# Nanobody design against a heavy-metal-associated domain-containing protein from Natrinema

Target sequence, possibly one domain of the protein: MDEYTIEVPAMTCEGCEIVITGAVSVLSGVGKVDADAANGRVTIYGDPSAEPRVREAIEKAGYDVLE

Starting nanobody, numbered sequentially along the chain: DVQLVESGGGLVQPGGSLRLSCAASGRTDGIRFTGWFRQAPGKEREFIGAIGPSDGSPYYALSEYGRFTISRDNSKNTLYLQMNSLRPEDTAVYYCAADVYSEENPHRGQEYWGQGTLVTVSS

Here is the predicted structure of the unmutated complex.
């Protein structure tokens, strides 16, 4: 299982972590999710081919992602 | 182990309301947050919202705020989803799920799922 990290600087609180975790964890190809508001970083454990859909889900939840 | 059982689903007319319940039992002291999800026919499961571990503050996916309200009974172990102004597009199986704390990965996705309760919104 691969891992990759997405920078999400607007994720600054526990509520942000909960929303992002919930939105991403149900996507196909996503296994585990580590949303870390202290560092503004989301780590995904799963198939890297899901990354575009993960980024889209985070943005639809209202959080900009860095490239 | 944690067991989650949803109830309150059924047939309702457009514009109607339903309140779903999620009863949790078993070893519930490790639950970090409990949330509501739904899956419409032919679609992926989507997140509605959750109650966090703090003082029970609700957090919603942006697309579903306003018509849905998540709450928890102070007696604990029961989560509610109040759905108002229902539309045919809300037809789905509704699930509750619990995210539990783990020393290995405290931010894992939802570990336990209920079997779901069907909500049908139709004339």

All structures and effects on binding described here are computed, not measured.

1. The first candidate makes p.Pro53His + p.Tyr59His in CDR2 of the starting nanobody, where Pro53 grazes target Glu14 and Tyr59 rests against target Gly15 and Ile18. The pair is predicted to improve binding and gives the new template, the best design so far on which further changes are made. His59 keeps the same partners, His53 has no stable contact, and binder Ser54 loses its hydrogen bond to Glu14. These contacts do not explain the gain.

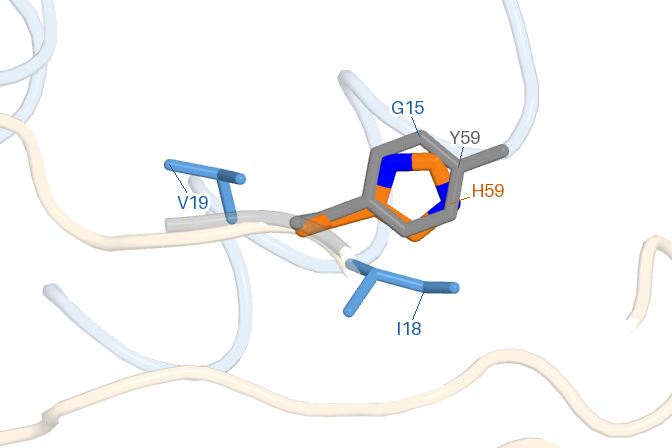
The p.Tyr59His change, with the old side chain gray, the new one orange, and target Gly15, Ile18 and Val19 blue. Only one of the repeated predictions is pictured each time, with dashes for its possible hydrogen bonds; the discussion ignores those that don't recur across predictions.

2. In p.Asp55Arg + p.His107Leu, the original CDR2 aspartate lies near the like charge of target Glu14, while the CDR3 histidine has no steady partner. The calculation strongly disfavors this candidate. It yields no reliable binding pose, so the cause cannot be traced.

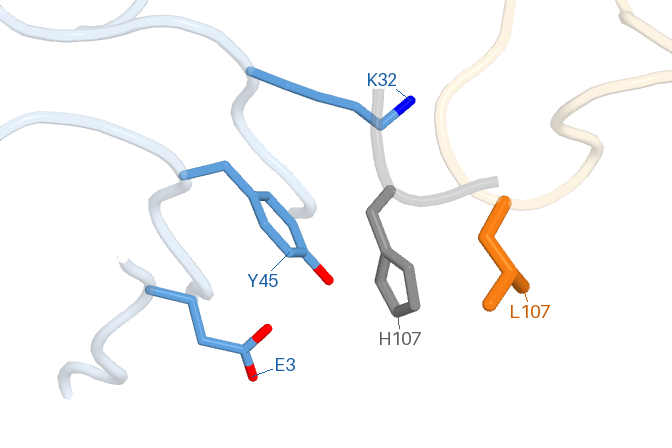
The p.His107Leu change, overlaid on the earlier pose, with target Glu3, Lys32 and Tyr45.

3. Next, p.Phe33Ile + p.Arg108Asp replaces a CDR1 ring lying on target Ile18 and Thr21 and a CDR3 arginine lying against target Lys32. Binding is predicted to be much weaker. Ile33 reaches only Ile18, and Asp108 hardly meets Lys32 despite its complementary charge. Lost packing at either site could be responsible.

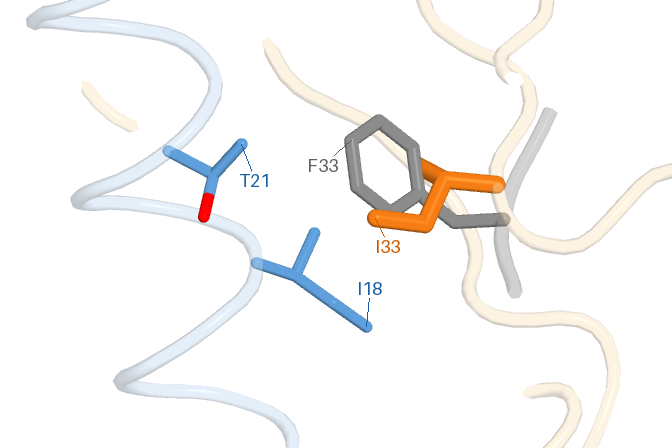
The p.Phe33Ile change beside target Ile18 and Thr21.

4. With p.Phe33Tyr + p.Ser54Pro, the ring on target Ile18 and Thr21 gains a hydroxyl, and a serine skimming target Glu14 becomes proline. This is predicted to destabilize the complex greatly. Tyr33 retains both partners, Pro54 has no steady contact, and binder Trp113 gains packing on target Val26. The contacts offer little explanation, though burying a hydroxyl or stiffening CDR2 may be costly.

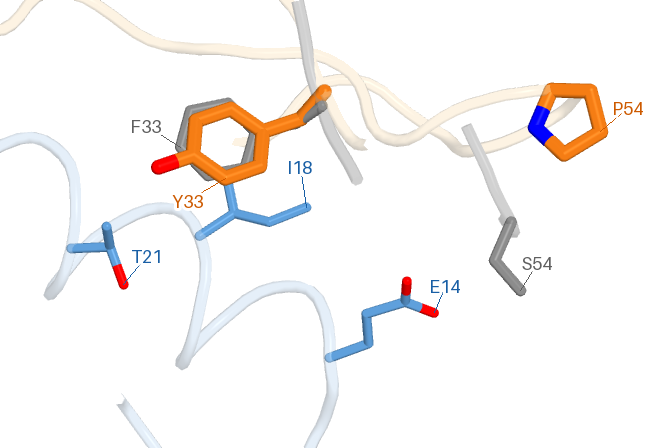
The p.Phe33Tyr + p.Ser54Pro changes with target Glu14, Ile18 and Thr21.

5. The changes p.Arg32Tyr + p.His107Gly remove a CDR1 arginine that brushes target Glu14, Glu17, Thr21 and Ala35, along with the unengaged histidine. They are predicted to impair binding. Both new residues make only glancing contacts. Binder Arg108 and Gln110 gain hydrogen bonds to target Val33 and Ser25, respectively, but framework Arg45 leaves target Val26. Losing positive charge near the glutamates may contribute.

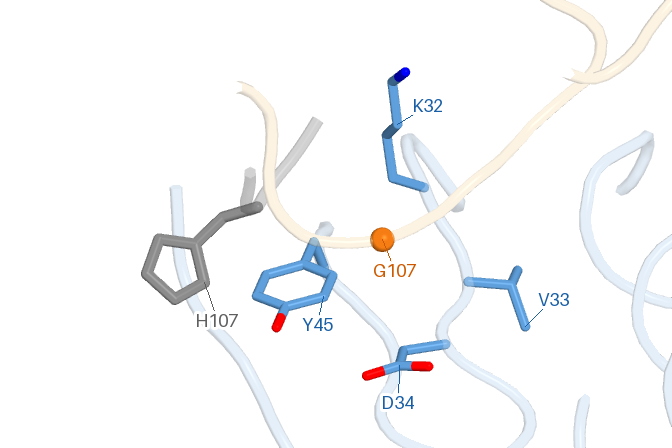
The p.His107Gly change, with the old binder overlaid on the new pose, near target Lys32, Val33, Asp34 and Tyr45.

6. In p.Gly52Met + p.Glu111Ser, the outgoing CDR2 glycine lightly touches target Ile18, and the CDR3 glutamate just reaches target Ser25. The candidate is predicted to bind far more weakly. Met52 presses against target Glu14 and Ile18, while Ser111 has no lasting contact. Methionine may crowd the target helix, although its effect is not isolated.

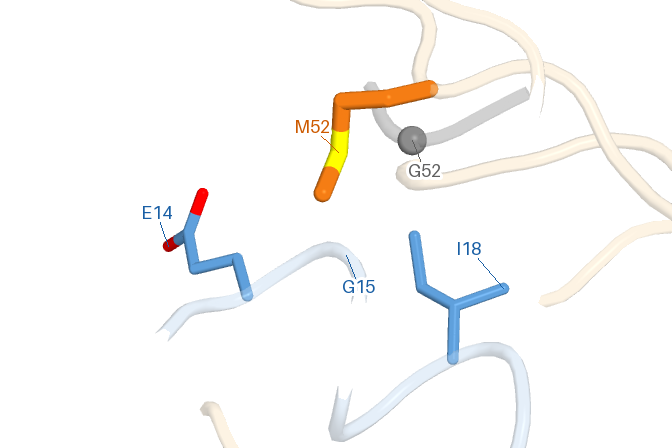
The p.Gly52Met change with target Glu14, Gly15 and Ile18.

7. Both changes in p.His107Phe + p.Gly109Glu fall in CDR3, where His107 lacks a steady partner and Gly109 grazes target Lys32. The calculation disfavors them. Phe107 only brushes Lys32, and Glu109 packs against it without a salt bridge, perhaps leaving the new charge poorly compensated.

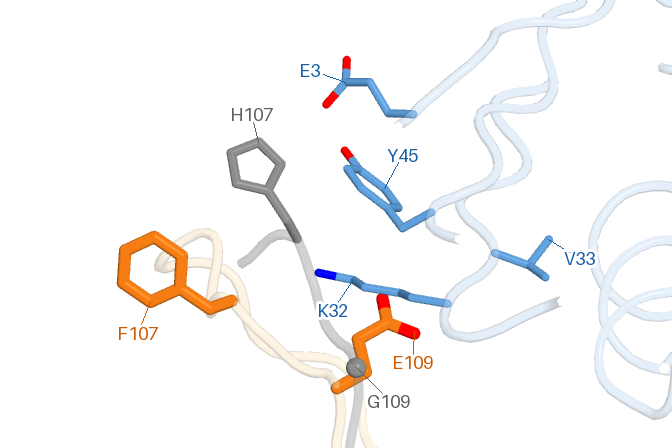
The p.His107Phe + p.Gly109Glu changes with target Glu3, Lys32, Val33 and Tyr45.

8. The pair p.Arg32Gly + p.Arg108Lys replaces the arginine loosely touching target Glu14, Glu17, Thr21 and Ala35 and the one resting on target Lys32. Weaker binding is predicted. Gly32 retains only a faint contact with Glu14, and Lys108 scarcely reaches Lys32. Arginine's length and flat guanidinium group may matter at either site.

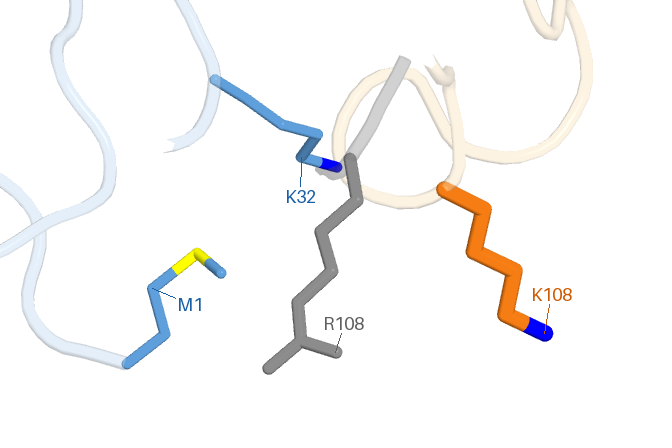
The p.Arg108Lys change near target Met1 and Lys32.

9. In CDR2, p.Gly52Ser + p.His59Tyr alters the glycine skimming target Ile18 and the histidine lying on target Gly15 and Ile18. Predicted binding is essentially unchanged, so the template stays. Binder Ser52 and Ser54 both hydrogen-bond to target Glu14, and Tyr59 keeps the histidine's partners. The new bonds may only repay the cost of displacing water here.

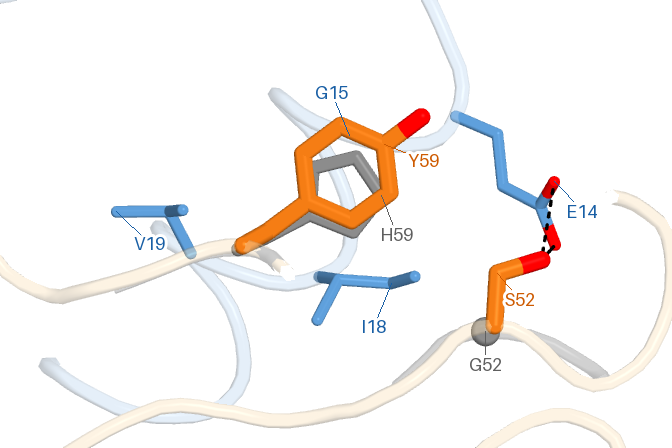
The p.Gly52Ser + p.His59Tyr changes with target Glu14, Gly15, Ile18 and Val19.

10. The candidate p.Gly52Ser + p.Ser102Asp changes the same glycine beside target Ile18, together with a CDR3 serine that has no stable contact. It is predicted to stabilize the complex and becomes the template. Ser52 and Ser54 again bond to target Glu14, while binder His107 and Arg108 settle against target Asp36 and Asp34, respectively. Small hydroxyl donors plausibly suit the Glu14 carboxylate. Asp102 has no steady partner, so any contribution from it is probably indirect.

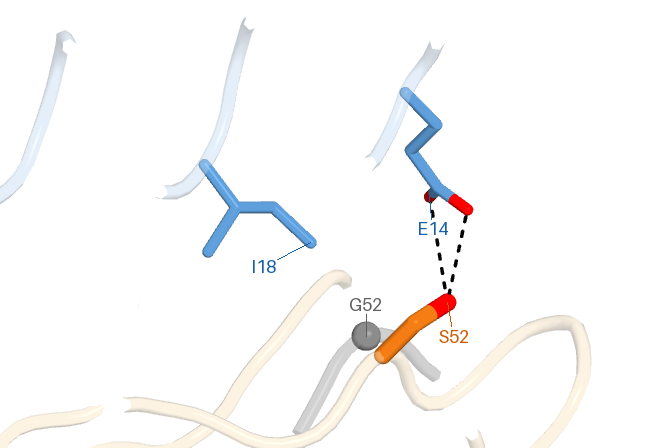
The p.Gly52Ser change beside target Glu14 and Ile18.

11. With p.Ser52Arg + p.Gln110Glu, the residues replaced are a serine hydrogen-bonded to target Glu14 and a CDR3 glutamine hydrogen-bonded to target Lys32. The pair is predicted to impair binding severely. No dependable pose emerges, although both new charges look complementary. Arginine may simply be too large for position 52.

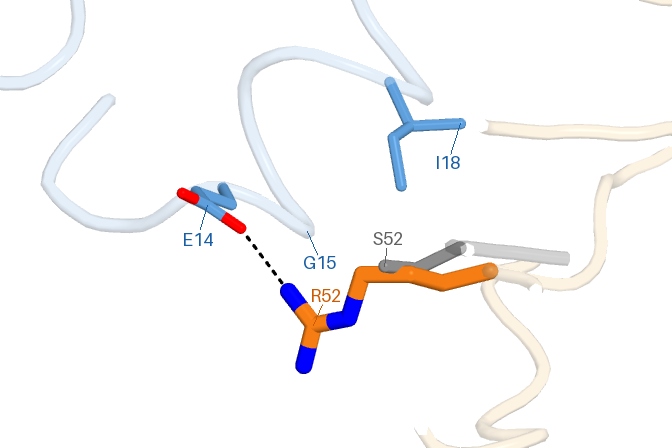
The p.Ser52Arg change with target Glu14, Gly15 and Ile18.

12. In p.His59Tyr + p.Glu111Met, the histidine starts against target Gly15 and Ile18, and the glutamate grazes target Thr21 and Ser25. This candidate is predicted to bind more tightly, and both changes enter the template. Tyr59 covers the same residues, and Met111 packs against Ser25. Binder Asp102 forms a salt bridge with target Lys32, binder Gln110 rests on that lysine, and binder Gly109 makes a backbone hydrogen bond with target Val33. An uncharged side chain at 111 may help CDR3 settle along the target strand.

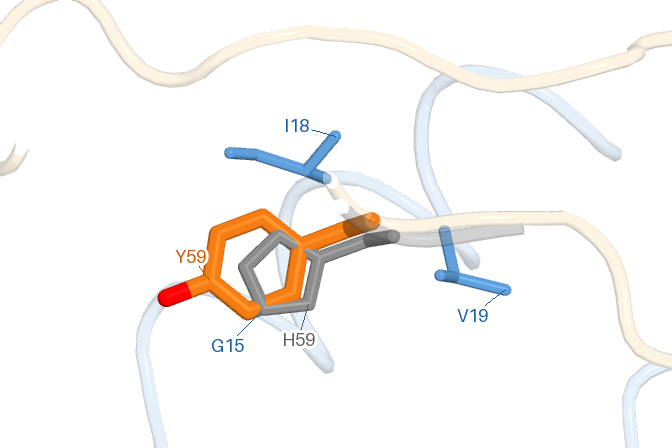
The p.His59Tyr change with target Gly15, Ile18 and Val19.

13. Next, p.Ser52Tyr + p.His107Asn replaces the serine bonded to target Glu14 and a histidine now brushing target Val33 and Asp34. The calculation heavily disfavors it. Tyr52 lies on target Glu14 and Ile18, the hydrogen bonds from binder positions 52 and 54 disappear, and Asn107 makes only light contact. Bulk at 52 again seems the likely problem.

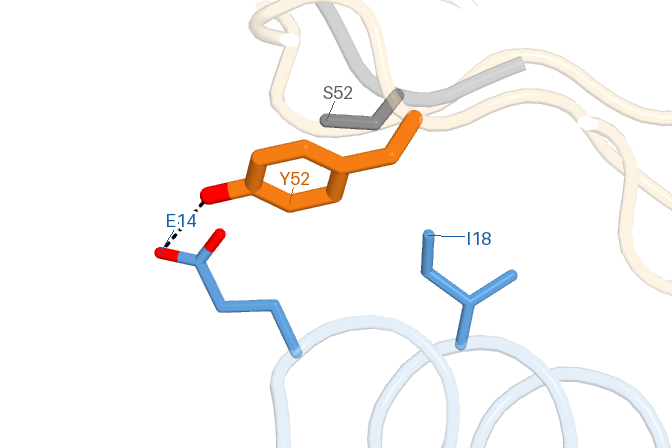
The p.Ser52Tyr change beside target Glu14 and Ile18.

14. The changes p.Phe33Ile + p.Tyr59His alter rings that share target Ile18, with Phe33 also on target Thr21 and Tyr59 on target Gly15. They are predicted to destabilize the complex markedly. Ile33 loses Thr21, His59 loses Ile18, and CDR3 gives up its salt bridge to target Lys32, backbone bond to target Val33 and packing on target Tyr45. Poorer coverage of the helix may loosen the wider interface.

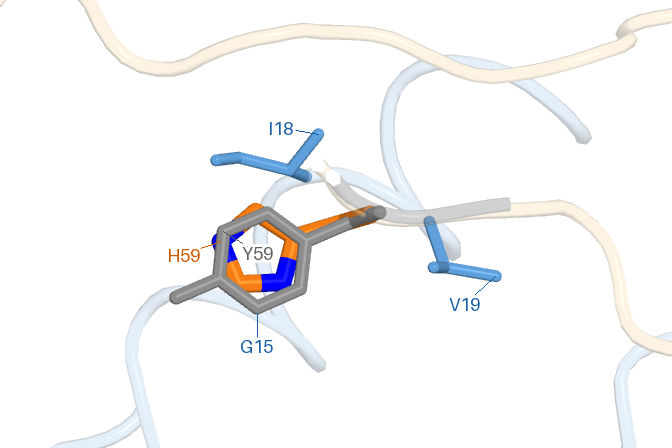
The p.Tyr59His change with target Gly15, Ile18 and Val19.

15. In p.Phe33Met + p.Ser52Arg, long flexible side chains replace the ring on target Ile18 and Thr21 and the serine bonded to target Glu14. Much weaker binding is predicted. The pose is too uncertain to interpret, but the result fits earlier losses involving these positions.

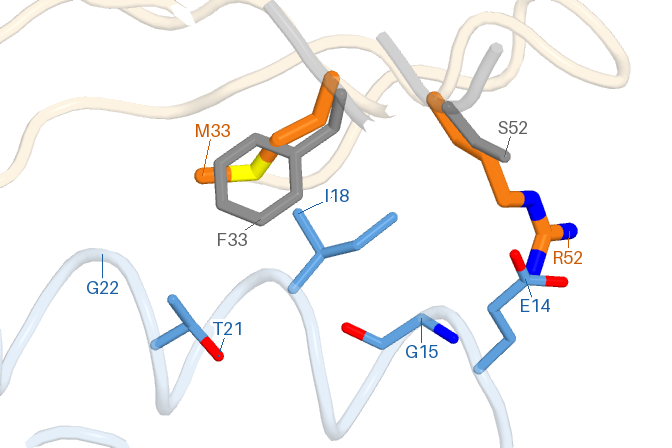
The p.Phe33Met + p.Ser52Arg changes with target Glu14, Gly15, Ile18, Thr21 and Gly22.

16. Within CDR3, p.His107Arg + p.Gly109Thr changes the histidine skimming target Val33 and Asp34 and the glycine whose backbone bonds to Val33. The calculation favors the pair, which joins the template. Arg107 remains a light contact, while Thr109 keeps the backbone bond and adds a side-chain hydrogen bond to the Val33 backbone. Framework Trp113 also gains packing on target Val26. The threonine hydroxyl may secure the strand edge, though arginine could help near acidic Asp34.

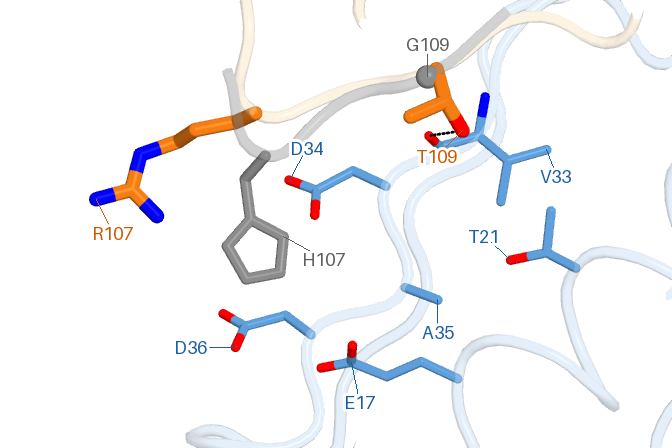
The p.His107Arg + p.Gly109Thr changes with target Glu17, Thr21, Val33, Asp34, Ala35 and Asp36.

17. The candidate p.Phe33Ile + p.Thr109Tyr replaces the ring on target Ile18 and Thr21 and the threonine bonded to target Val33. It is predicted to impair binding sharply. Ile33 again misses Thr21, Tyr109 loses the hydrogen bonds, and binder Asp102 and Arg108 no longer pack against target Lys32. The grip on both helix and strand probably suffers.

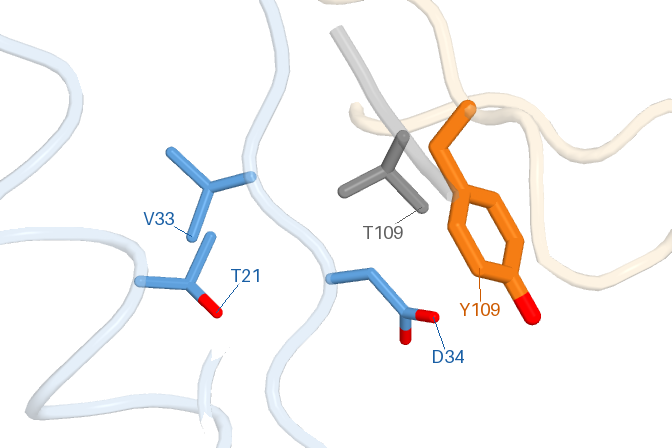
The p.Thr109Tyr change with target Thr21, Val33 and Asp34.

The best design is candidate 16, which is predicted to bind far more tightly than the starting nanobody. It carries p.Gly52Ser + p.Pro53His + p.Ser102Asp + p.His107Arg + p.Gly109Thr + p.Glu111Met, with position 59 back to tyrosine, and its interface is modelled with confidence.

Final sequence: DVQLVESGGGLVQPGGSLRLSCAASGRTDGIRFTGWFRQAPGKEREFIGAISHSDGSPYYALSEYGRFTISRDNSKNTLYLQMNSLRPEDTAVYYCAADVYDEENPRRTQMYWGQGTLVTVSS

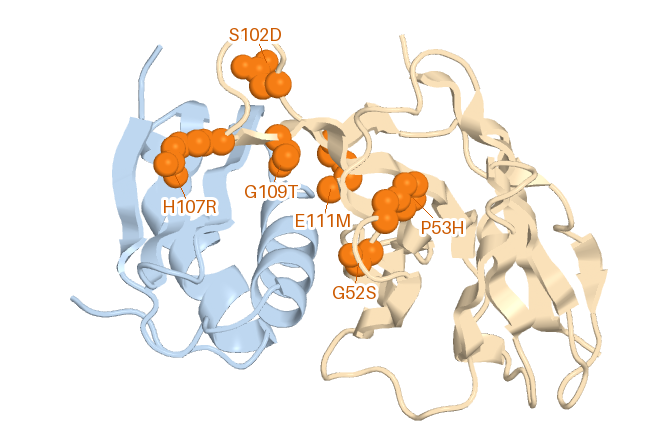
The final complex, with the target pale blue, the binder pale orange and side chains that differ from the start as orange spheres.

The predictions favor a binder that covers the target helix with aromatic side chains: Phe33 on target Ile18 and Thr21, and Tyr59 on target Gly15 and Ile18, although histidine also serves at 59 in some backgrounds. Framework Phe37, Arg45, Phe47 and Trp113 extend this patch over target Val19, Gly22 and Val26, but their alternatives are untested. At the helix's acidic end, the favored design places small hydrogen-bond donors, Ser52 and Ser54, on target Glu14, and binder Arg32 in a salt bridge with target Glu17.

In CDR3, the calculation favors Thr109 bonded to the backbone of target Val33, Asp102 and Gln110 around target Lys32, Arg108 across target Lys32, Asp34 and Tyr45, and uncharged Met111 on target Ser25. It disfavors candidates that replace binder Phe33, Arg32 or Arg108, put a bulky residue at 52, or put glutamate or tyrosine at 109. Complementary charge alone is a poor guide. Because every candidate pairs two changes, these preferences for individual positions remain inferences.